# Nanobody substitutions at the surface of dynein axonemal light chain 1

The target was dynein axonemal light chain 1, represented by this sequence: MQEAVGDTLEELWISYNFIEKLKGIQCMKNLKVLYMSNNLVKDWGEFVRLADLPCLADLVFVGNPLEEKHSAEGTWMDEACKRLPNLKKLDGKGEENTD

The starting binder was this nanobody (VHH): EVQLVESGGGLVQAGGSLRLFCAASGFTVSDYLIAWLRQAPGKRREWVADIFMFGLEYYADSVKDRFTISRDNAKNTVSLQMNSLKPEDTAIYFCARSDPKKVFIGKHTTEQYPYWGQGTQVTVSS

The two are predicted to dock like this:
């Protein structure tokens, strides 16, 4: 019996790669930790795919073009947390960003 | 249950090519980090190449530009195209899958791969 796509994965460490698109990530229903710093994600349309991850709590995204653009504008943390309101940690920050 | 079955090995002259195949069952190859590992006589098993979703693929320096790892999601297989083969490529080649809960891209060690096939022998004669 084949297991559902990615449903056992809890931690994924894929920093320093050439990822531009996150198609497929939504199937990782148990993913809690995603470290993907220094990739090539550049737009919010791809970033919001992470909102389909019901268990995601700890994200490292620093060094992607999307993050760099909005950090230069001073808006990265606010805009990212707005789209992923259930995160507990973003880029090593935010102890408790919950309720 | 998780199964990985390698095929395509054989005897080839130096400078020749072979293509190895890994048929997976019990899981979907596109969901995991899949590697080719190899073990030469009297040596430790070493990592050769791995492939993950998002278009990620990596190669050991000794095979870079000669080997190409690829994945066929419809057939649930991973393959290794081996070109410009050298006698030092002689080994048993194993298809391996990462841990189901934790994946670290870029680690490139055999310890990351708890699931292995039985291997297919590649022999390169000079």
């Amino acid at each position: 019996m084949q297991e559902a796509v990615g449903d056992t994965l809890e931690e994924l460490w894929i920093s320093y790669n050439f990822i531009e698109k996150l198609k497929g990530i939504q199937c990782m229903k148990n993913l809690k930790v995603l470290y993907m710093s220094n990739n090539l994600v550049k737009d919010w349309g791809e970033f919001v795919r992470l909102a389909d991850l019901p268990c995601l709590a700890d994200l490292v995204f620093v060094g992607n073009p999307l993050e760099e653009k909005h950090s230069a504008e001073g808006t990265w943390m606010d805009e990212a947390c707005k789209r992923l309101p259930n995160l507990k940690k973003l880029d090593g920050k935010g102890e408790e960003n919950t309720d | 249950e998780v199964q990985l079955v390698e095929s395509g090995g054989g005897l080839v002259q130096a400078g020749g090519s072979l293509r190895l195949f890994c048929a997976a069952s019990g899981f979907t190859v596109s969901d995991y980090l899949i590697a080719w590992l190899r073990q030469a006589p009297g040596k430790r098993r070493e990592w050769v190449a791995d492939i993950f979703m998002f278009g990620l693929e990596y190669y050991a320096d000794s095979v870079k530009d000669r080997f190409t790892i690829s994945r066929d999601n419809a057939k649930n297989t991973v393959s290794l195209q081996m070109n410009s083969l050298k006698p030092e490529d002689t080994a048993i080649y194993f298809c391996a899958r990462s841990d189901p809960k934790k994946v670290f891209i870029g680690k490139h060690t055999t310890e990351q791969y708890p699931y292995w096939g039985q291997g297919t022998q590649v022999t390169v004669s000079s």

All structures and outcomes described here were computed, and none rests on a binding measurement. Residues are numbered sequentially along each chain, without an antibody numbering scheme.

The site centred on a target strand, Glu11 to Trp13. The binder's CDR3 ran alongside it, forming backbone hydrogen bonds from target Thr8 to Trp13. CDR2 covered a hydrophobic patch made of target Leu12, Ile14, Ile19, Leu22, Ile25 and Met28, while CDR1 reached target Gly6. Each variant was built on, and compared with, the best design up to that point, called the incumbent.

## The CDR3 strand and its CDR2 neighbours

The first variant, L56K, replaced a CDR2 leucine that rested against target Asn17 and Ile19. Predicted affinity fell, and Leu56 was kept. The variant could not be placed reliably on the target, so its contacts were unknown, but a charged lysine was probably a poor cover for the nonpolar target Ile19.

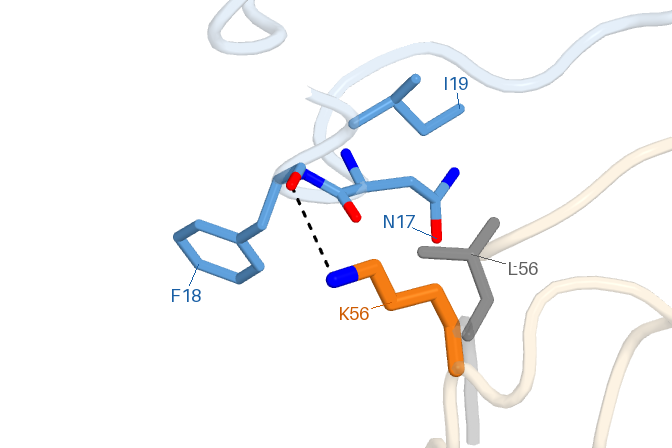
L56K beside target Asn17, Phe18 and Ile19, with the old side chain in gray, the new one in orange and target residues in blue. The close-ups each come from a single predicted structure, whose polar contacts are dashed; the description keeps to bonds found in a majority of the models.

I105V shortened a CDR3 residue that paired with the backbone of target Trp13 and touched Ile14. The variant outperformed the starting design in silico and became the incumbent. Val105 preserved both contacts and added a hydrogen bond from its backbone to target Asn17. The smaller side chain, still β-branched, may have let the strand settle closer.

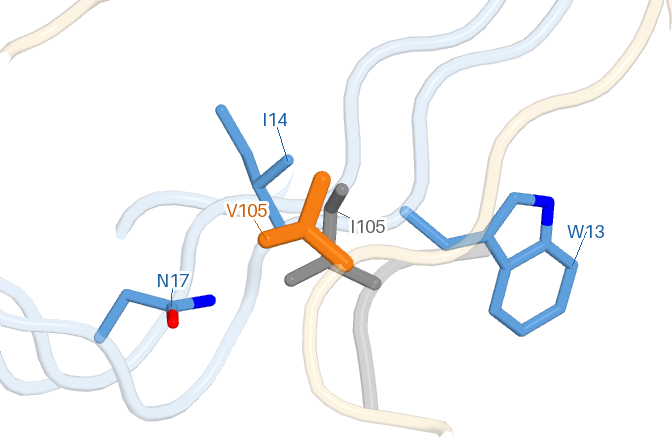
I105V with target Trp13, Ile14 and Asn17.

Binder Lys102 lay against target Glu11 and Trp13 and formed a salt bridge with the glutamate. K102V left computed binding essentially unchanged, and the lysine stayed. Valine touched only target Glu11, and binder Asp31 lost contact with target Val5. The salt bridge appeared dispensable, perhaps because valine's preference for strands offset its loss.

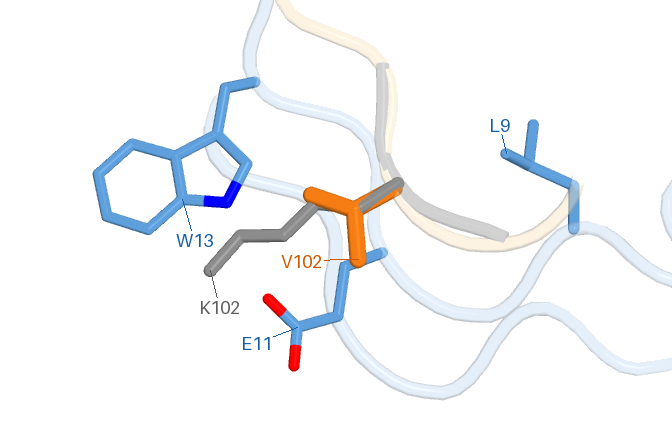
K102V with target Leu9, Glu11 and Trp13.

The next variant combined M53T in CDR2, where methionine contacted target Met28, with F104E in CDR3, where phenylalanine lay on target Trp13. Computed binding went up, and both were carried forward. Thr53 only grazed target Met28, which binder Phe52 and Phe54 now reached, and Glu104 still met target Trp13. Binder Asp31 lost a hydrogen bond to the backbone of target Gly6. Repacking of CDR2 may have helped, but neither substitution could be credited alone.

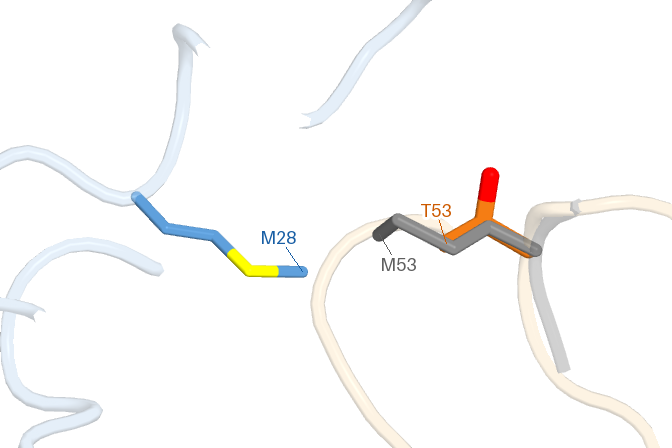
M53T with target Met28.

P100V replaced a CDR3 proline whose backbone hydrogen-bonded to target Thr8 and to the backbone of Leu9. The substitution was computed to be unfavorable and was dropped. Valine maintained these bonds, although binder Phe52 parted from target Met28. Proline's ring restricts the backbone, so its value may have lain in holding the loop in shape.

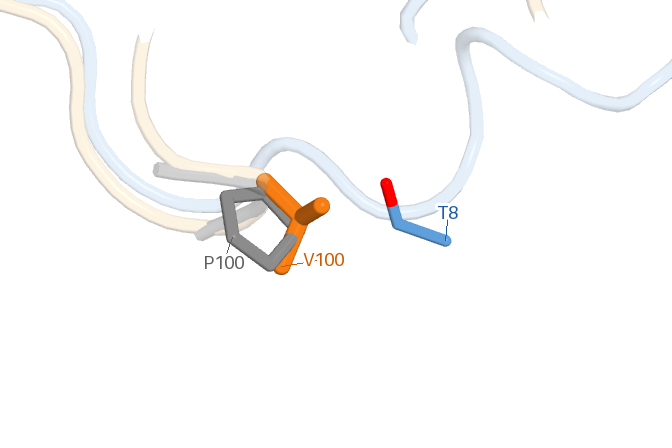
P100V with target Thr8.

K102N returned to the binder lysine that lay across target Glu11 and Trp13. Predicted affinity fell sharply, and the incumbent stood. No dependable model of the complex emerged. Since valine had been tolerated here, albeit in an earlier incumbent, loss of charge was an unlikely sole cause. Asparagine's low strand propensity and scant nonpolar surface offered a better explanation.

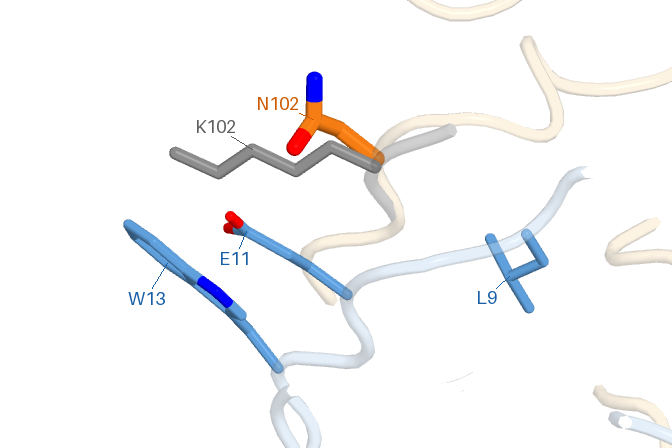
K102N with target Leu9, Glu11 and Trp13.

Binder Val103 sat against target Leu9 and Leu12 while its backbone paired with target Glu11 and Trp13. V103F was expected to reduce affinity greatly and was not retained. Its binding arrangement was uncertain. A phenyl ring was probably too bulky for the space beside the leucines, where crowding could also pull the paired backbones apart.

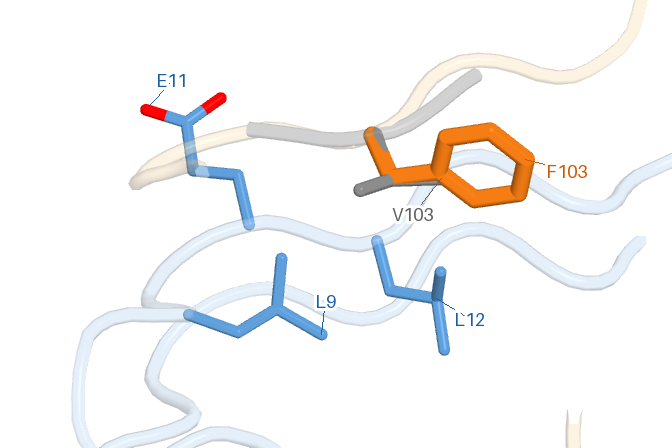
V103F with target Leu9, Glu11 and Leu12.

## CDR1 and the aromatic residues of CDR2

F27Y added a hydroxyl to a CDR1 residue that had no persistent contact with the target. Predicted affinity rose, and the variant became the incumbent. Tyr27 made no lasting contact either, but binder Asp31 regained its hydrogen bond to target Gly6, while binder Phe52 lost target Met28. An indirect effect on the shape of CDR1 was plausible, though the contacts did not establish it.

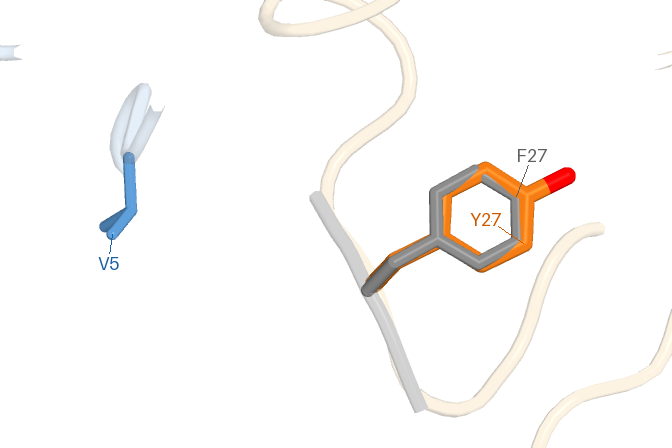
F27Y with target Val5.

F52I removed a CDR2 ring that leaned on target Leu12. The variant underperformed by a wide margin in silico, so Phe52 remained. Isoleucine did not engage the target consistently, binder Phe54 lost target Met28, and binder Asp31 lost all contact with target Gly6. The spread of these losses suggested that the ring both reached into the hydrophobic patch and helped to seat the nanobody.

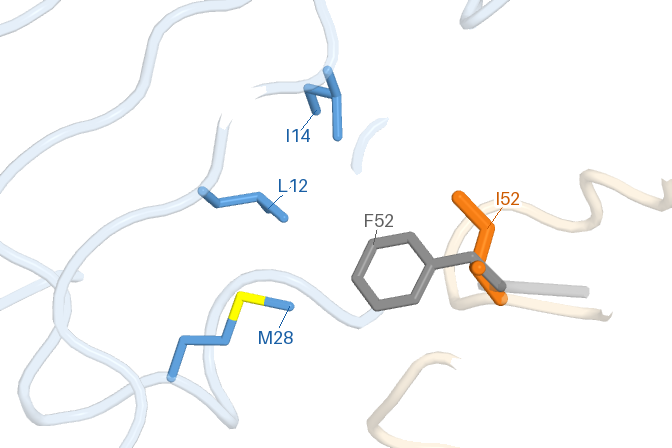
F52I with target Leu12, Ile14 and Met28.

S30M lengthened a CDR1 serine that had no regular partner on the target. Computed binding stayed about level, and the substitution was not adopted. Methionine found no partner either, so its extra nonpolar surface presumably went unused.

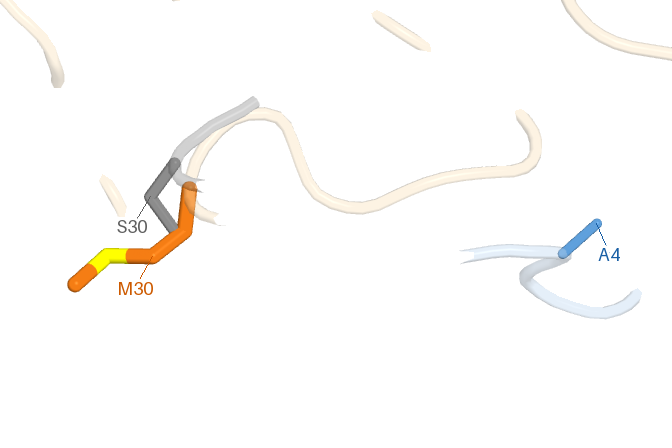
S30M with target Ala4.

F54Y altered the CDR2 phenylalanine lodged among target Ile14, Ile19, Leu22, Ile25 and Met28. Computed binding went down, and the incumbent was unchanged. Of these partners, tyrosine retained only Ile19 and Leu22. Binder Lys101 gained a salt bridge to target Glu10, while binder Asp31 lost its hydrogen bond to target Gly6. A hydroxyl is costly to bury among nonpolar groups and probably displaced the ring.

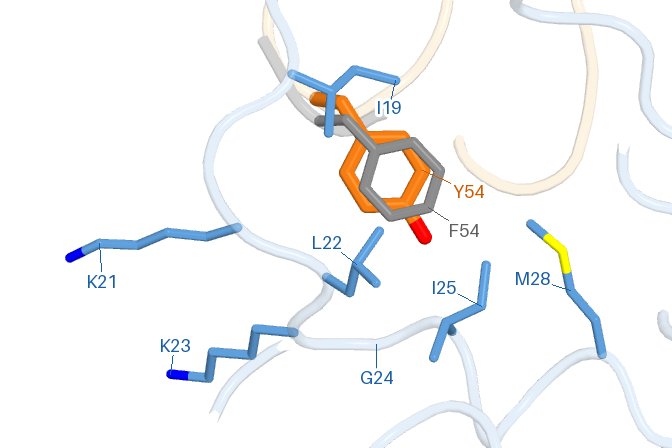
F54Y with target Ile19, Lys21, Leu22, Lys23, Gly24, Ile25 and Met28.

Binder Asp31 touched target Val5 and Gly6 and hydrogen-bonded to the glycine's backbone. D31N was computed to be roughly neutral, and the aspartate was kept. Asparagine touched the same residues but bonded to the backbone of target Val5 instead, suggesting that a small polar side chain served here with or without a charge.

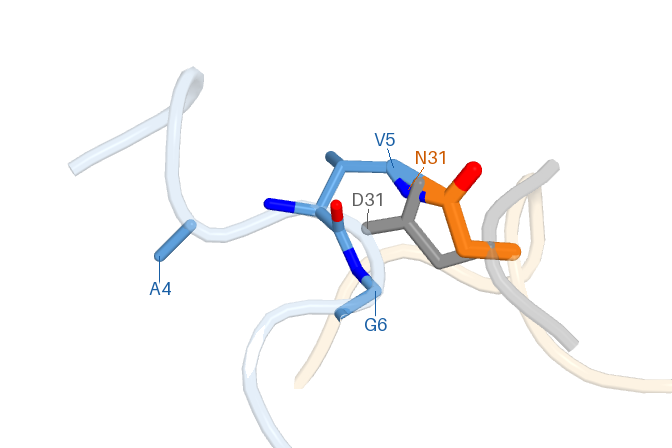
D31N with target Ala4, Val5 and Gly6.

## The hydrophobic patch and its rim

F54W and V103N were introduced together, changing the binder ring that spanned the patch from target Ile14 to Met28 and the binder valine beside target Leu9 and Leu12. Predicted affinity fell steeply, and both were discarded. The complex could not be modelled with confidence. Tryptophan may have overfilled the patch, or asparagine may have brought an unsatisfied amide against the leucines, but the two effects could not be separated.

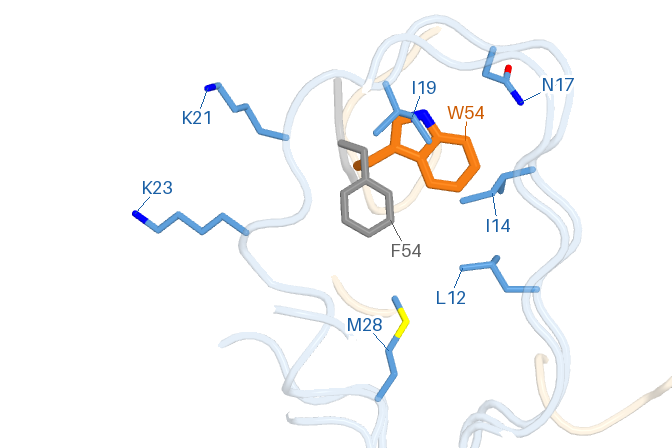
F54W, with the variant laid onto the earlier design's pose, among target Leu12, Ile14, Asn17, Ile19, Lys21, Lys23 and Met28.

V103I added one carbon to the same binder valine facing target Leu9 and Leu12. The substitution was expected to enhance affinity and entered the incumbent. Ile103 retained the leucine contacts and the backbone pairing with target Glu11 and Trp13, although binder Phe54 lost target Ile14. Isoleucine probably filled the space more completely while remaining β-branched and less bulky than phenylalanine.

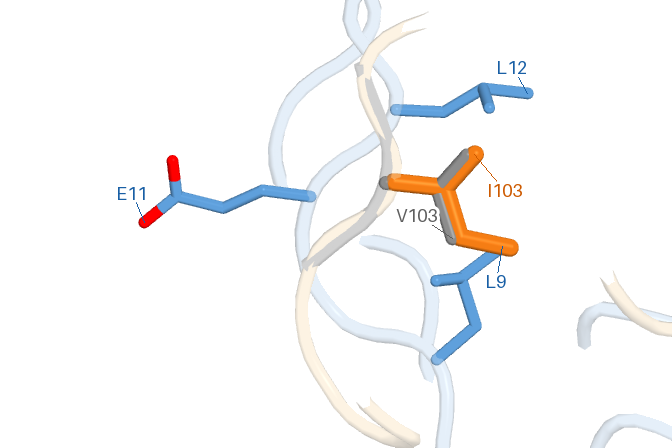
V103I with target Leu9, Glu11 and Leu12.

In CDR2, T53M restored methionine where threonine only brushed target Met28, and the accompanying E57I replaced a glutamate with no stable target contact. The pair was computed to be favorable and was carried forward. Met53 lay against target Gly24 and Met28, while Ile57 lightly touched target Phe18. In CDR1, binder Gly26, Thr28 and Tyr32 gained hydrogen bonds to target Glu3, Gln2 and Val5, respectively. Binder Asp31 lost its bond to target Gly6, and binder Phe54 lost target Met28. Methionine's reach may have helped, but its effect was not isolated, and opposite changes at position 53 had now each appeared in a favorable pair.

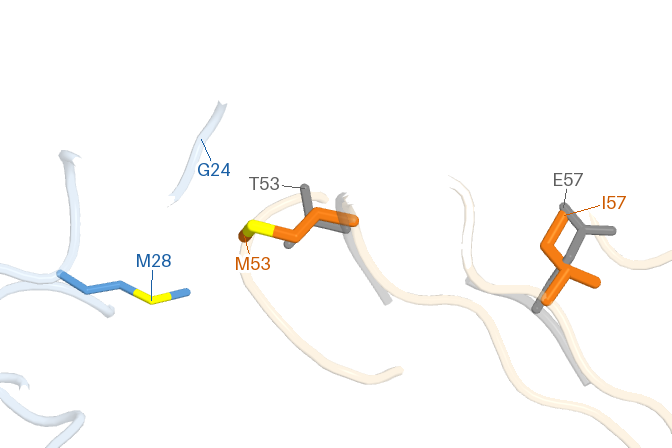
T53M and E57I with target Gly24 and Met28.

## The target's N-terminal segment and adjoining strand

Y27Q replaced the CDR1 tyrosine, which by then skimmed target Gln2 and Glu3. The variant underperformed in silico, and Tyr27 stayed. Glutamine made only marginal contact with target Glu3. Binder Thr28 exchanged its hydrogen bond to target Gln2 for backbone pairing with Glu3, and binder Tyr32 gave up its bond to target Val5 to touch Ala4 and bond to Thr8. This rearrangement suggested that the aromatic ring had supported the conformation of CDR1.

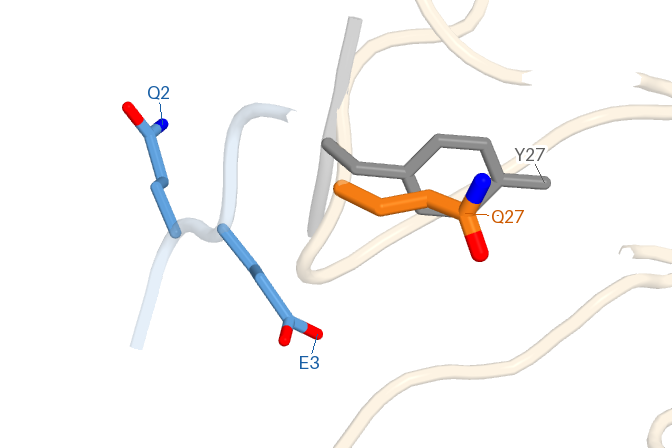
Y27Q with target Gln2 and Glu3.

K101Q removed the charge from a CDR3 residue that paired with the backbones of target Glu10 and Glu11. Predicted affinity hardly moved, and the lysine was retained. Glutamine made the same hydrogen bonds, consistent with a position that contributed mainly through its backbone.

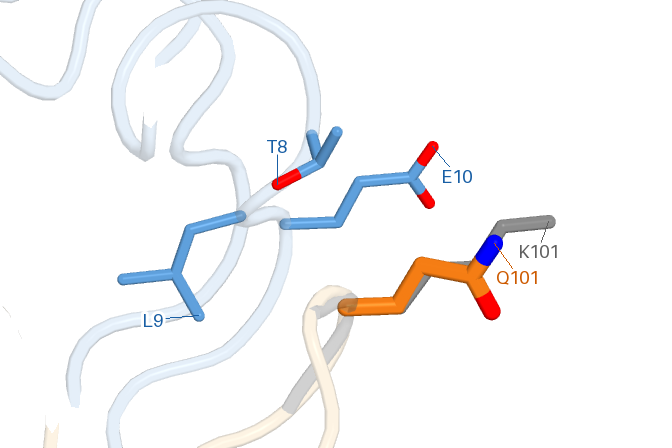
K101Q with target Thr8, Leu9 and Glu10.

T28V was combined with V105H. Binder Thr28 had hydrogen-bonded to target Gln2, while binder Val105 had paired with target Trp13 and rested on Ile14. Computed binding went down markedly, and neither substitution was kept. Val28 touched target Gln2 without that bond and paired with the backbone of Glu3. His105 stayed paired with target Trp13 and bonded through its backbone to Asn17, but no longer touched Ile14. Elsewhere, binder Tyr27 settled on target Glu3, binder Asp31 replaced Tyr32 in bonding to target Val5, and binder Met53 lost target Gly24. Lost nonpolar packing at position 105 was a plausible cause, although T28V may have contributed.

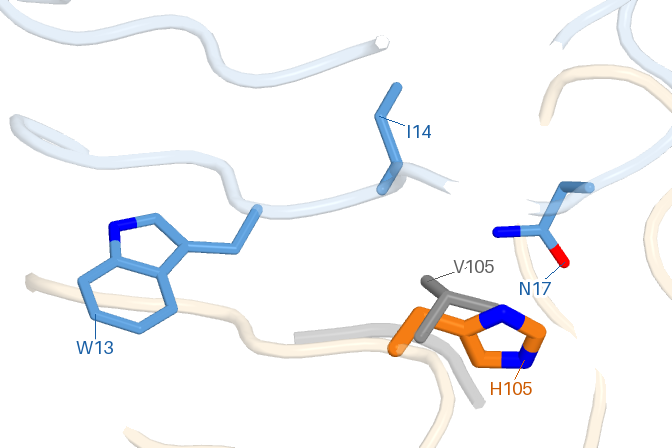
V105H with target Trp13, Ile14 and Asn17.

## The interface as a whole

The best design carried F27Y, E57I, V103I, F104E and I105V, with methionine again at position 53. It far outperformed the starting nanobody in silico, and its interface was modelled with confidence.

Its sequence was: EVQLVESGGGLVQAGGSLRLFCAASGYTVSDYLIAWLRQAPGKRREWVADIFMFGLIYYADSVKDRFTISRDNAKNTVSLQMNSLKPEDTAIYFCARSDPKKIEVGKHTTEQYPYWGQGTQVTVSS

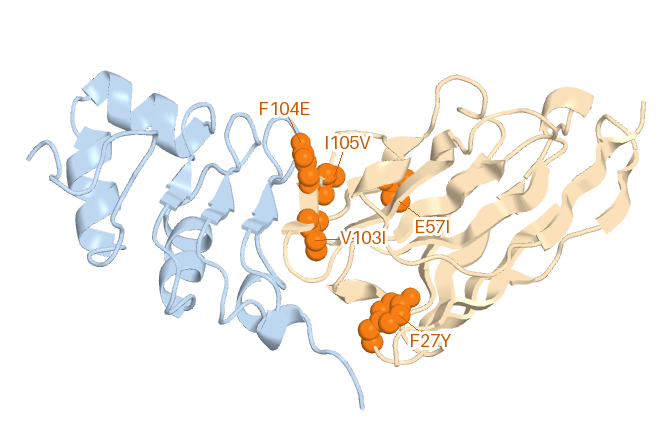
The whole final complex, with the target in pale blue, the binder in pale orange and side chains that differ from the start as orange spheres.

The predictions favored a binder that paired CDR3 residues 100 to 105 with the target's strand and the residues leading into it. Proline was preferred to valine at position 100. The nonpolar contacts called for β-branched side chains of closely matched size: isoleucine at 103 against target Leu9 and Leu12, and valine at 105 against target Ile14. Positive charge appeared dispensable at either 101 or 102, and glutamate was accommodated at 104 beside target Trp13.

In CDR2, the predictions favored phenylalanines at 52 and 54 over the hydrophobic patch and leucine at 56 against target Ile19. Binder Met53 covered target Gly24 and Met28, and binder Tyr58 hydrogen-bonded to target Asn17, though neither was tested alone. CDR1 lay along the target's N-terminal segment and fared best with tyrosine at 27, while positions 30 and 31 tolerated the changes tried.

The predicted liabilities were a bulky ring at 103, asparagine at 102, loss of the ring at 27 or 52, a hydroxyl at 54 and lysine at 56. Tryptophan at 54, asparagine at 103, valine at 28 and histidine at 105 also warranted caution, but each was seen only as half of an unfavorable pair.